Scientist: The binder covers a surface of helices and loops on a bacterial IclR-family transcriptional regulator, where leucines lie among charged side chains.

The target sequence is: MDKERAGIQSVEVGFALLDGLTRSRGPLMLKDLAAAAGMSAAKAHRYLVSFQRLGLVVQDARTARYDLGPAALKLGLASLARLDAMKLARERMPALMEAVGHTLALAVWGNRGPTIVHWEESPQAVTANLRLGDVMPLLASATGRCFAAYLPREITATLVQEELQHAARLRRTDLPADAAGVDALLREVRERGCARVVDTLLPGIVAFCAPVFDADGHLALGITTLGSIATFDPAWGGAVEAPLREAAERLSRDLGQADDTAARAPAAAAAR

The starting 65-residue minibinder is: SYQEFKKELITQLQNALDNAKKMSDEDFEQFEKNIDKLYEKYPMYQYSRSTADKVIRFIDRYRKM

Predicted structure:
């Protein structure tokens, strides 16, 4: 049982004003900020004097509105500099393994494309010719589809074209045949927030990949799960896809992604 | 890599913010040029430029206050 330690109540109470500014879309008048923090304007003003002295808050001399100050930005930058998306992702792989029940992989965008940099093998692992350091194809793998859907087109276009030409030489009918087919495939990934392949990269293997975004809305990594079609639930919203996607979304929020700015939209918007 | 880009970008933003009150217009212009060079080194991350620019504009406003 946790024992409650003495704190400084005025720090805890005053922080509601910083929260009010953090949630606001812009600078606030004293009255509106005080209301957002659940305190009187007189009480709020006293806290704001201290926060202005500390640089956590600034007040526009012309409009009298309050906003977050340079000390708040400094705290945020220091926190962002210390976040390590891969370290946080690796720490969460054991719990995600229990929820999903299948092999997990973490991938990043490397010089040669999507690259596996962490592997968490399930006790019921299937034999697969995949390992740390492997570069995943952009169209034939769930990992690759996820990266292609969320990275700007200019970053992925050459590799996608090479894969289309290779698939055509091999007469593959399970992959897109042209740019329009690729666009439709990647649009579905963005609409679902997750990529899936069934019996595509490897015979008898199903995989999902969910994106993880950083505070700027950039794709930081992909979380992939894979398993045998015999035991792996391939359903959208099912026992595998839902926990995977939810874990990726939670990790994105912990990396600083804003709740109501569609997490998957920034890559699409930046690309166009 | 993205982590290398992020480290360089955040470091430059932190340094500029820490020194904002001491920055001349010339110093600020050099800082902006250094950010331009960073994005030239990592053109694949150009799509983040608008967010970085918002932080740069904050630093500019604050240094002049």
């Amino acid at each position: 049982m946790d024992k409650e330690r003495a704190g400084i109540q005025s720090v805890e109470v005053g922080f509601a004003l910083l929260d009010g500014l953090t949630r606001s879309r812009g600078p606030l008048m004293l009255k509106d900020l005080a209301a957002a923090a659940g305190m009187s304007a007189a009480k709020a003003h006293r806290y704001l004097v201290s926060f202005q002295r500390l640089g956590l808050v600034v007040q526009d001399a012309r409009t009298a509105r309050y906003d977050l100050g340079p000390a708040a930005l400094k705290l945020g930058l220091a926190s962002l500099a210390r976040l390590d998306a891969m370290k946080l992702a690796r720490e969460r792989m054991p719990a995600l393994m229990e929820a999903v029940g299948h092999t997990l992989a973490l991938a990043v965008w490397g010089n040669r494309g999507p690259t596996i940099v962490h592997w968490e093998e399930s006790p019921q692992a299937v034999t697969a010719n995949l390992r740390l350091g492997d570069v995943m194809p952009l169209l034939a793998s769930a990992t690759g589809r996820c990266f292609a859907a969320y990275l700007p087109r200019e970053i992925t276009a050459t590799l996608v074209q090479e894969e289309l030409q290779h698939a055509a030489r091999l007469r593959r009918t399970d992959l897109p045949a042209d740019a329009a087919g690729v666009d439709a495939l990647l649009r579905e990934v963005r609409e679902r927030g997750c990529a899936r392949v069934v019996d595509t990269l490897l015979p008898g293997i199903v995989a999902f990949c969910a994106p993880v975004f950083d505070a700027d809305g950039h794709l930081a990594l992909g979380i992939t799960t894979l398993g045998s079609i015999a035991t792996f639930d391939p359903a959208w919203g099912g026992a595998v896809e839902a926990p995977l996607r939810e874990a990726a979304e939670r990790l994105s929020r912990d990396l600083g992604q804003a709740d109501d700015t569609a997490a998957r939209a920034p890559a699409a918007a930046a690309a166009r | 890599s993205y982590q290398e880009f992020k480290k360089e970008l955040i470091t430059q933003l932190q340094n500029a913010l820490d020194n904002a009150k001491k920055m001349s217009d010339e110093d600020f212009e050099q800082f902006e040029k250094n950010i331009d060079k960073l994005y030239e080194k990592y053109p694949m991350y150009q799509y983040s430029r608008s967010t970085a620019d918002k932080v740069i504009r904050f630093i500019d406003r604050y240094r002049k206050m």

How does it sit there?

Colleague: Its first helix lies along the target's Leu73, Lys74, Leu77 and Leu80, while its third reaches Pro70, Pro152 and His218. All structures and outcomes here are computed, and none has been measured.

Scientist: Take Thr51Asn/Tyr62Ile. In the third helix, Thr51 grazes the target's Asp216 and Tyr62 rests on its Pro70. What happens?

Colleague: The ranking is essentially unchanged, so the start remains the baseline, the best design so far. Both new residues keep those contacts, suggesting that Pro70 needs no aromatic partner at 62.

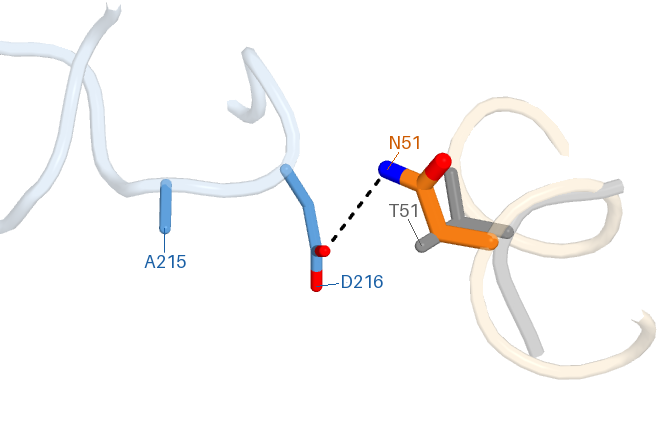
Thr51Asn beside the target's Ala215 and Asp216, with the old side chain gray, the new one orange and target residues blue. The close-ups each come from a single predicted structure, whose polar contacts are dashed; the description keeps to bonds found in a majority of the models.

Scientist: What about Lys41Glu/Arg61Lys, in the second and third helices? Neither original residue has a lasting target contact.

Colleague: That comes out level, and the baseline stays. The new residues also remain clear of the target, although the binder's Met44 now meets the target's Asn111.

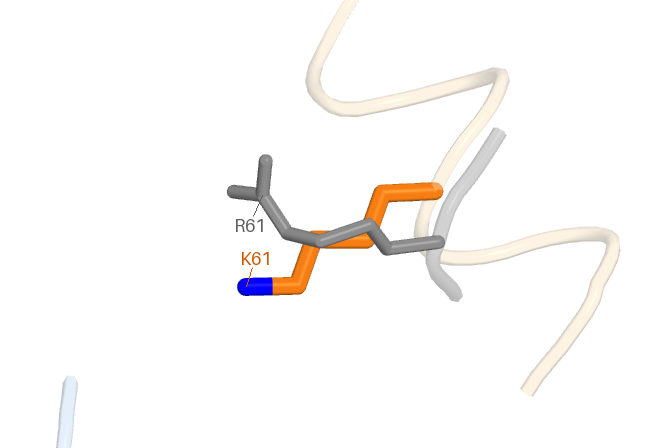
Arg61Lys, with no target residue near enough to draw.

Scientist: Lys6, in the first helix, hydrogen-bonds to the target backbone at Leu80 and Leu83. Phe58, in the third, lies against the target's Gly69, Pro70 and Leu73. How does Lys6Gly/Phe58Tyr fare?

Colleague: It ranks worse and is dropped. No reliable binding arrangement emerges. Glycine removes the bonding side chain and may loosen the helix, while tyrosine brings a hydroxyl to a nonpolar patch. Either could be responsible.

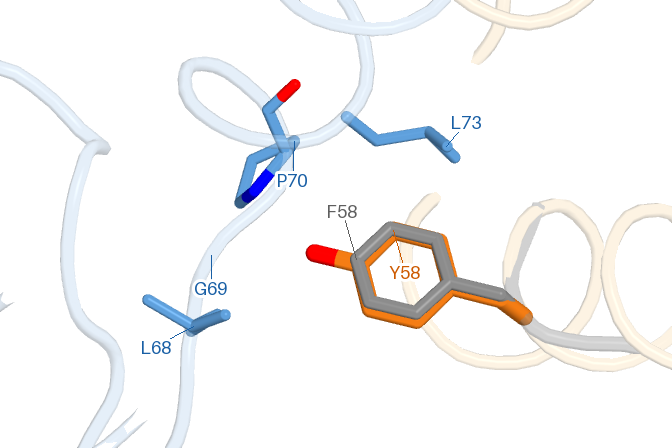
Phe58Tyr laid onto the earlier design's pose, near the target's Gly69, Pro70 and Leu73.

Scientist: And Gln3Arg/Met44Trp? Gln3, early in the first helix, skims the target's Asp84 and Ala85, and the loop residue Met44 has no consistent partner.

Colleague: There is no real change, so we keep the baseline. Arg3 only brushes the target's Asp84, and Trp44 its Asn111 and Ile155. The added charge and bulk seem to find little to engage.

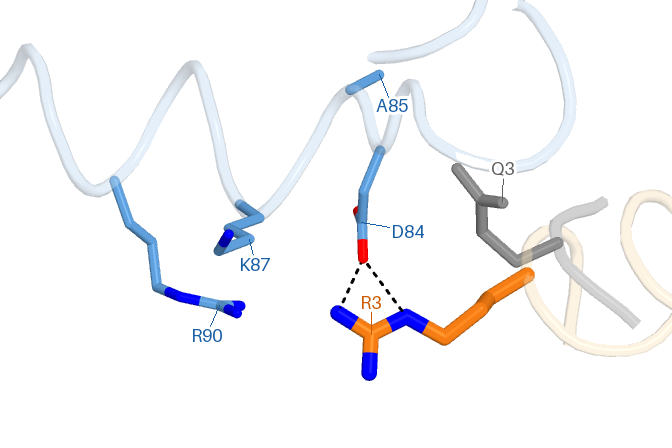
Gln3Arg near the target's Asp84, Ala85 and Lys87.

Scientist: Tyr2Glu/Asp18Trp alters both ends of the first helix. Tyr2 hydrogen-bonds to the target's Asp214 and leans on it and His218, while Asp18 forms a salt bridge with its Lys74.

Colleague: The pair is computed to be unfavorable and is discarded. The binder's placement becomes uncertain. Glutamate may be repelled by Asp214, and tryptophan cannot form the salt bridge, but their effects are not separated.

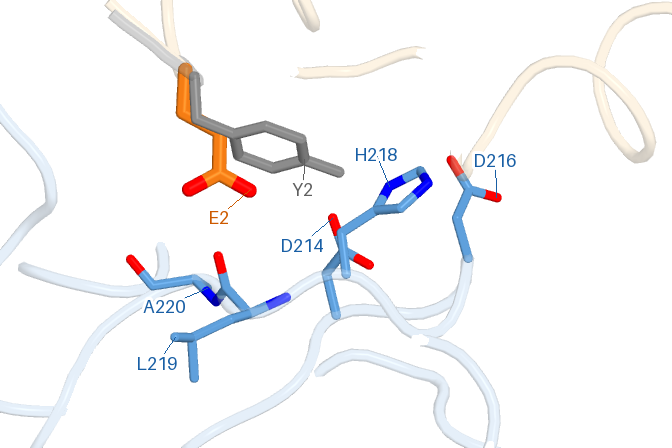
Tyr2Glu laid onto the earlier design's pose, near the target's Asp214, Asp216 and His218.

Scientist: What of Leu13Ile/Asp18Glu? Leu13 sits in the first helix against the target's Leu77, and Asp18 has that bridge to Lys74.

Colleague: It ranks about the same, leaving the baseline in place. Ile13 still meets Leu77 and Glu18 keeps the bridge, as one might expect from similar chemistry.

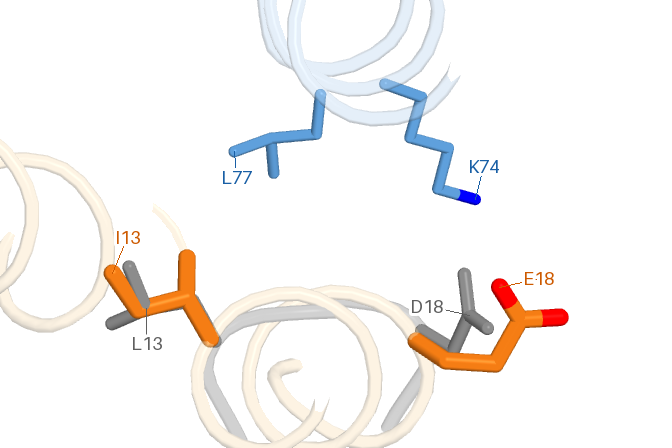
Leu13Ile/Asp18Glu with the target's Lys74 and Leu77.

Scientist: Ser48Thr/Thr51Ser moves a methyl group along the third helix. Ser48 lightly touches the target's His218, and Thr51 its Asp216.

Colleague: The modelled interface improves, and this becomes the baseline. Thr48 presses against His218 and Ser51 hydrogen-bonds to it, so the pair may fit that ring more closely. The binder's Tyr2 also gains the target's Ala220, and Met44 its Trp109 and Asn111, though Lys6 loses its backbone bonds.

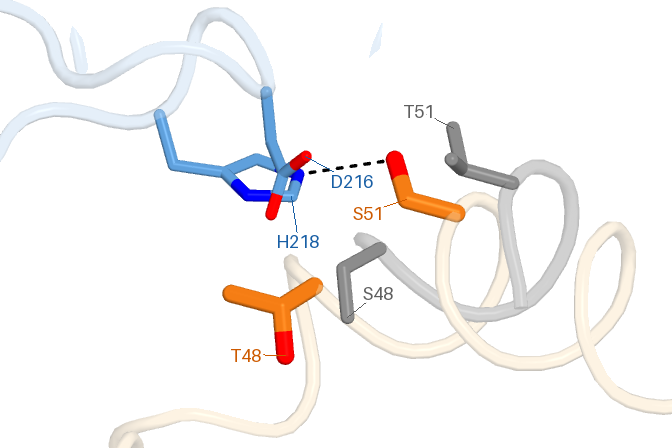
Ser48Thr/Thr51Ser with the target's Asp216 and His218.

Scientist: Then consider Lys6Ser/Tyr45Phe. Lys6 now just grazes the target's Leu80, Leu83 and Asp214. Tyr45, in the loop, lies on the target's Trp109 and hydrogen-bonds to its backbone.

Colleague: This step is predicted to weaken binding, so it is not kept. Ser6 has no regular contact, and Phe45 stays on Trp109 without the bond. The missing hydroxyl is a plausible cause, as is the shorter reach at 6.

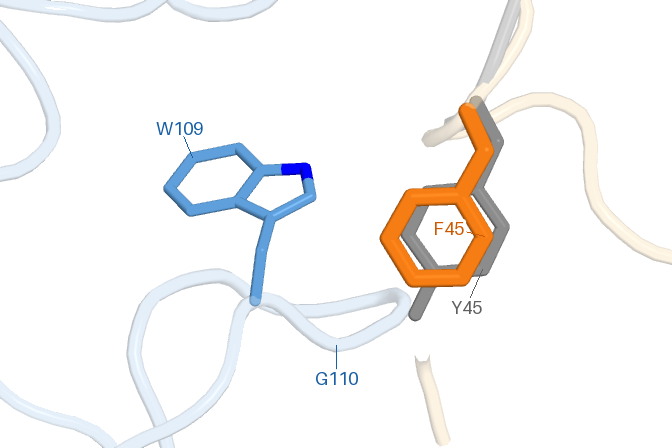
Tyr45Phe beside the target's Trp109 and Gly110.

Scientist: How about Leu13Ile/Tyr47Phe? Leu13 meets the target's Leu77. Tyr47, in the third helix, nestles among its Leu151, Pro152, Ile155 and His218 and hydrogen-bonds to the Leu219 backbone.

Colleague: The modelled interface deteriorates, and the baseline holds. Both residues keep their packing, and the binder's Gln14 gains a bond to the Leu77 backbone, but Phe47 cannot bond to Leu219. Since Leu13Ile was tolerated earlier, suspicion falls on the lost hydroxyl.

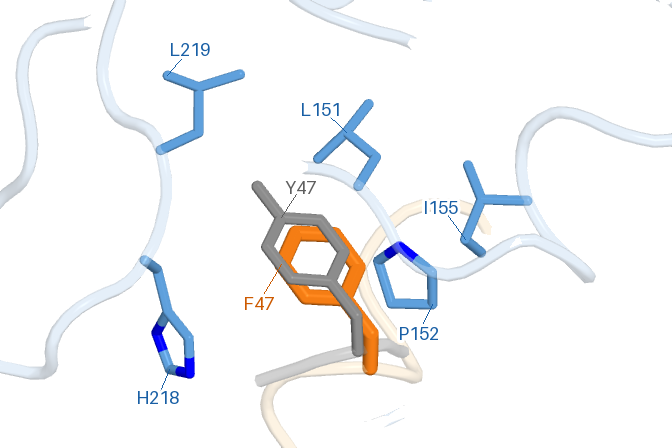
Tyr47Phe among the target's Leu151, Pro152, Ile155, His218 and Leu219.

Scientist: With Gln3His/Tyr62Gln, the old Gln3 bonds to the target's Leu83 backbone and touches Asp84, while Tyr62 covers its Pro70. What is the result?

Colleague: Neither gain nor loss, and the baseline stands. His3 hydrogen-bonds to Asp84, apparently trading one polar contact for another. Gln62 still rests on Pro70.

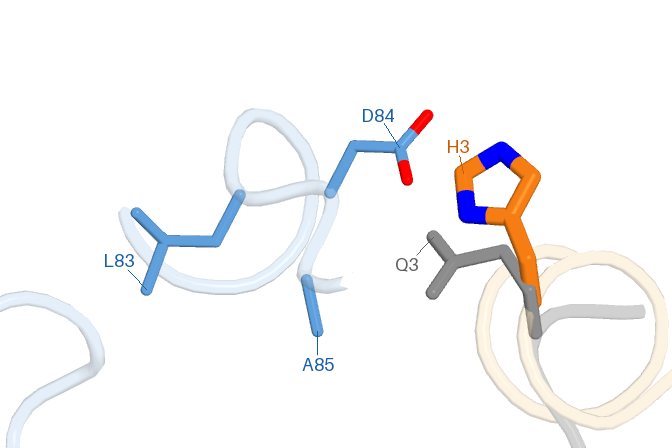
Gln3His with the target's Leu83, Asp84 and Ala85.

Scientist: And Gln46Met/Tyr47Phe? Gln46, in the third helix, has no stable target contact, while Tyr47 has its pocket and its bond to the target's Leu219.

Colleague: It ranks worse and is set aside. Met46 finds no partner. Phe47 exchanges the target's Pro152 for Trp109 and again lacks the bond. The binder's Lys6 regains its backbone bonds, while Tyr2 leaves Ala220. This repeated setback suggests the hydroxyl helps, though Tyr47Phe never appears alone.

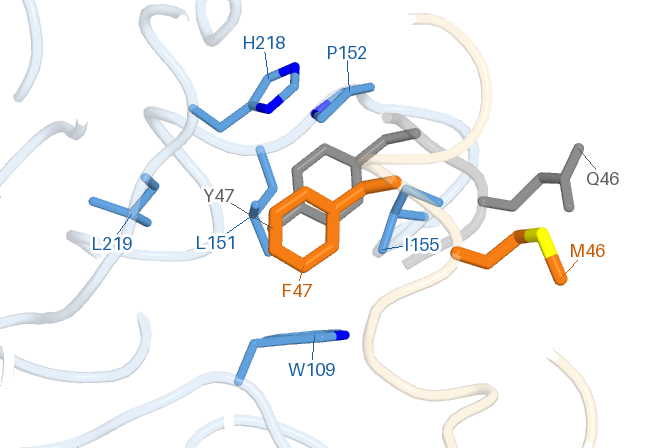
Gln46Met/Tyr47Phe near the target's Trp109, Leu151, Ile155 and His218.

Scientist: What does Leu17Met/Met44Gln do? Leu17, in the first helix, contacts the target's Leu73 and Lys74, and Met44 its Trp109 and Asn111.

Colleague: It is predicted to strengthen binding, and both replacements enter the baseline. Met17 extends its contacts to the target's Pro70 and Leu77, and Gln44 adds Gly110. Flexible methionine may follow the helical surface better, and an amide may suit the polar loop. The credit could belong to either.

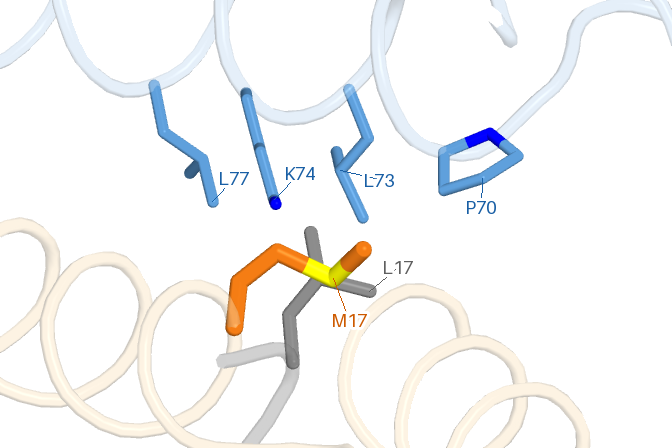
Leu17Met with the target's Pro70, Leu73, Lys74 and Leu77.

Scientist: Now Leu13Ile/Tyr62Trp, where the originals lie against the target's Leu77 and Pro70, respectively?

Colleague: That is computed to be unfavorable, so the baseline is retained. Both contacts persist and do not explain the decline. Tryptophan may be too bulky, or isoleucine may fit less well beside the binder's new Met17.

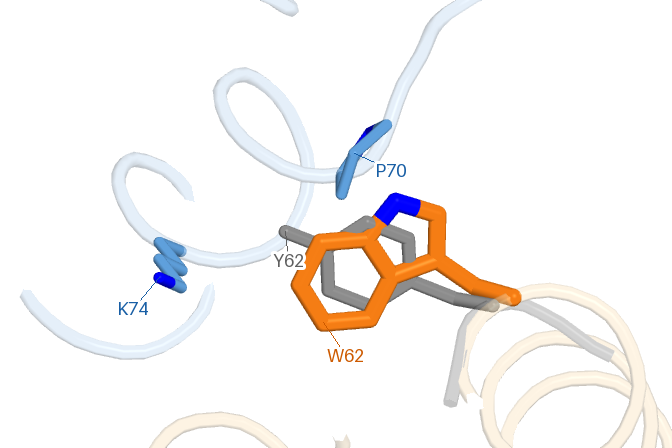
Tyr62Trp near the target's Pro70 and Lys74.

Scientist: In Gln44Glu/Tyr47Pro, Gln44 starts against the target's Trp109, Gly110 and Asn111, and Tyr47 against its Leu151, Pro152 and Ile155.

Colleague: The modelled interface deteriorates sharply, and the pair is rejected. Glu44 shifts to Ile155, and Pro47 keeps only Pro152. The binder's Met17 also loses Leu77, and Ser51 its bond to His218. Proline probably leaves the pocket underfilled, and the new negative charge may add to the cost.

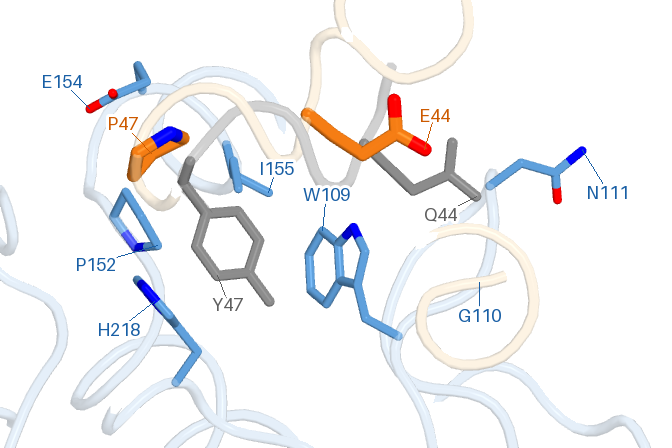
Gln44Glu/Tyr47Pro near the target's Trp109, Asn111, Pro152 and Ile155.

Scientist: What about Ser50Pro/Met65Gln? Ser50 is in the third helix and Met65 ends the chain, both without persistent target contacts.

Colleague: The design ranks better and becomes the baseline. Neither new residue engages the target, and the binder's Ser51 even loses its bond to the target's His218. The contacts offer no explanation, though the binder's own shape may change subtly.

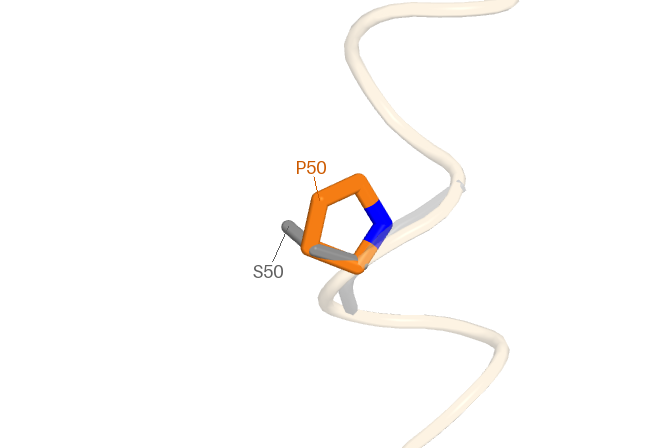
Ser50Pro, with no target residue close enough to show.

Scientist: Take Tyr2Ser/Tyr47Glu. Tyr2 bonds to the target's Asp214 and lies on Ala220, while Tyr47 sits among its Leu151, Pro152, Ile155 and His218.

Colleague: Binding is predicted to weaken greatly, so the baseline stays. No dependable placement is found. Serine probably cannot match tyrosine's reach, and glutamate would bring charge into a largely nonpolar pocket.

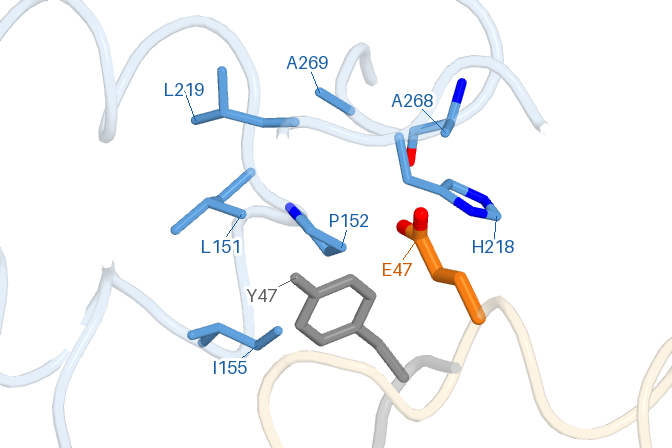
Tyr47Glu near the target's Leu151, Pro152, Ile155 and His218.

Scientist: And Tyr47Gly/Thr48His, with Tyr47 in that same pocket and Thr48 against the target's His218?

Colleague: It ranks far worse and is not carried forward. His48 still meets His218, but Gly47 merely brushes the target's Ala270. The binder's Tyr45 comes off Trp109, while Tyr2 gains packing on Asp214 and Gln44 on Ile155. Emptying the pocket likely unsettles the neighboring loop.

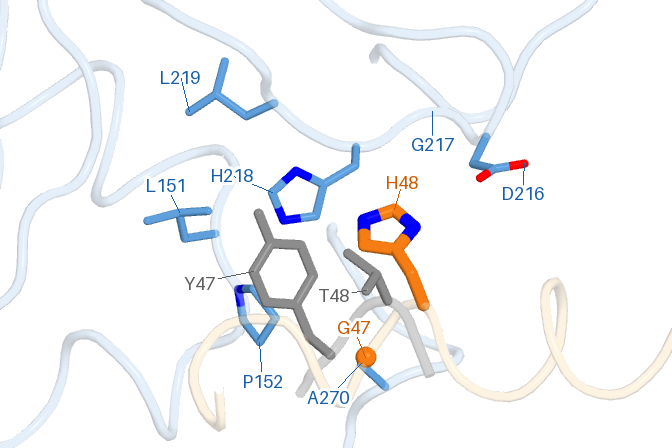
Tyr47Gly/Thr48His near the target's Leu151, Pro152, His218 and Ala270.

Scientist: How does Gln3Asn/Asp18Asn fare? Gln3 now bonds to the target's Ala85 backbone, and Asp18 only skims its Lys74.

Colleague: The step is computed to be favorable, and both replacements are kept. Asn3 hydrogen-bonds to the target's Asp84 and rests on Met86, so the shorter amide may fit better. Asn18 stays marginal beside Lys74, suggesting that the charge is dispensable here.

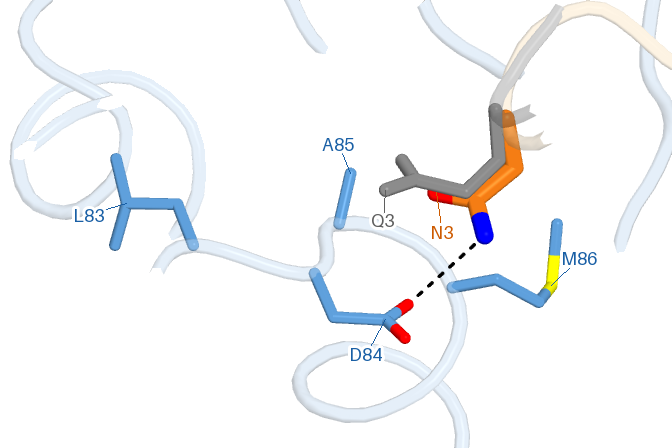
Gln3Asn with the target's Asp84, Ala85 and Met86.

Scientist: Which design is best overall?

Colleague: That one, carrying Gln3Asn/Leu17Met/Asp18Asn/Met44Gln/Ser48Thr/Ser50Pro/Thr51Ser/Met65Gln. It ranks far better than the start, with a confidently predicted interface.

Its sequence is: SYNEFKKELITQLQNAMNNAKKMSDEDFEQFEKNIDKLYEKYPQYQYTRPSADKVIRFIDRYRKQ

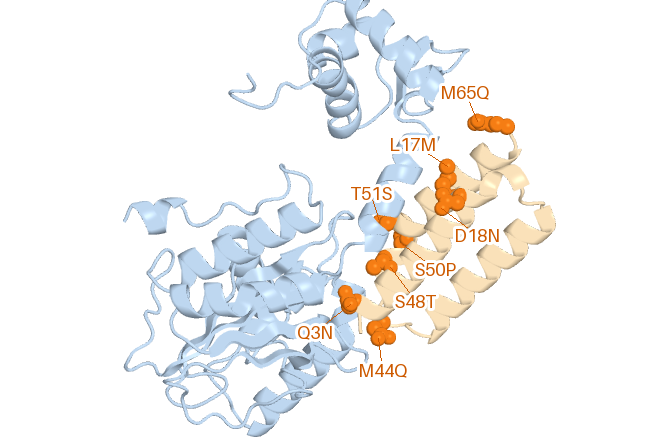
The final complex, with the target pale blue, the binder pale orange and side chains that differ from the start as orange spheres.

Scientist: So what does this target want from a binder?

Colleague: The predictions favor tyrosine at binder position 47, filling the pocket of the target's Leu151, Pro152, Ile155 and His218. They also favor Tyr45 on the target's Trp109, Tyr2 bonding to its Asp214, and Lys6, which ends up in salt bridges with Asp214 and Asp216. The binder's Ile10, Leu13, Met17, Val55 and Phe58 supply nonpolar cover for the target helix running from Pro70 to Ala81.

Around that core, the preferred binder has neutral amides at 3 and 44 and small hydroxyl side chains at 48 and 51. Position 62 tolerates isoleucine or glutamine. Replacements come in pairs, so individual effects remain inferences, but the predictions argue against shortening Lys6, putting a small or acidic residue at 2 or 47, or removing the hydroxyl from Tyr45 or Tyr47.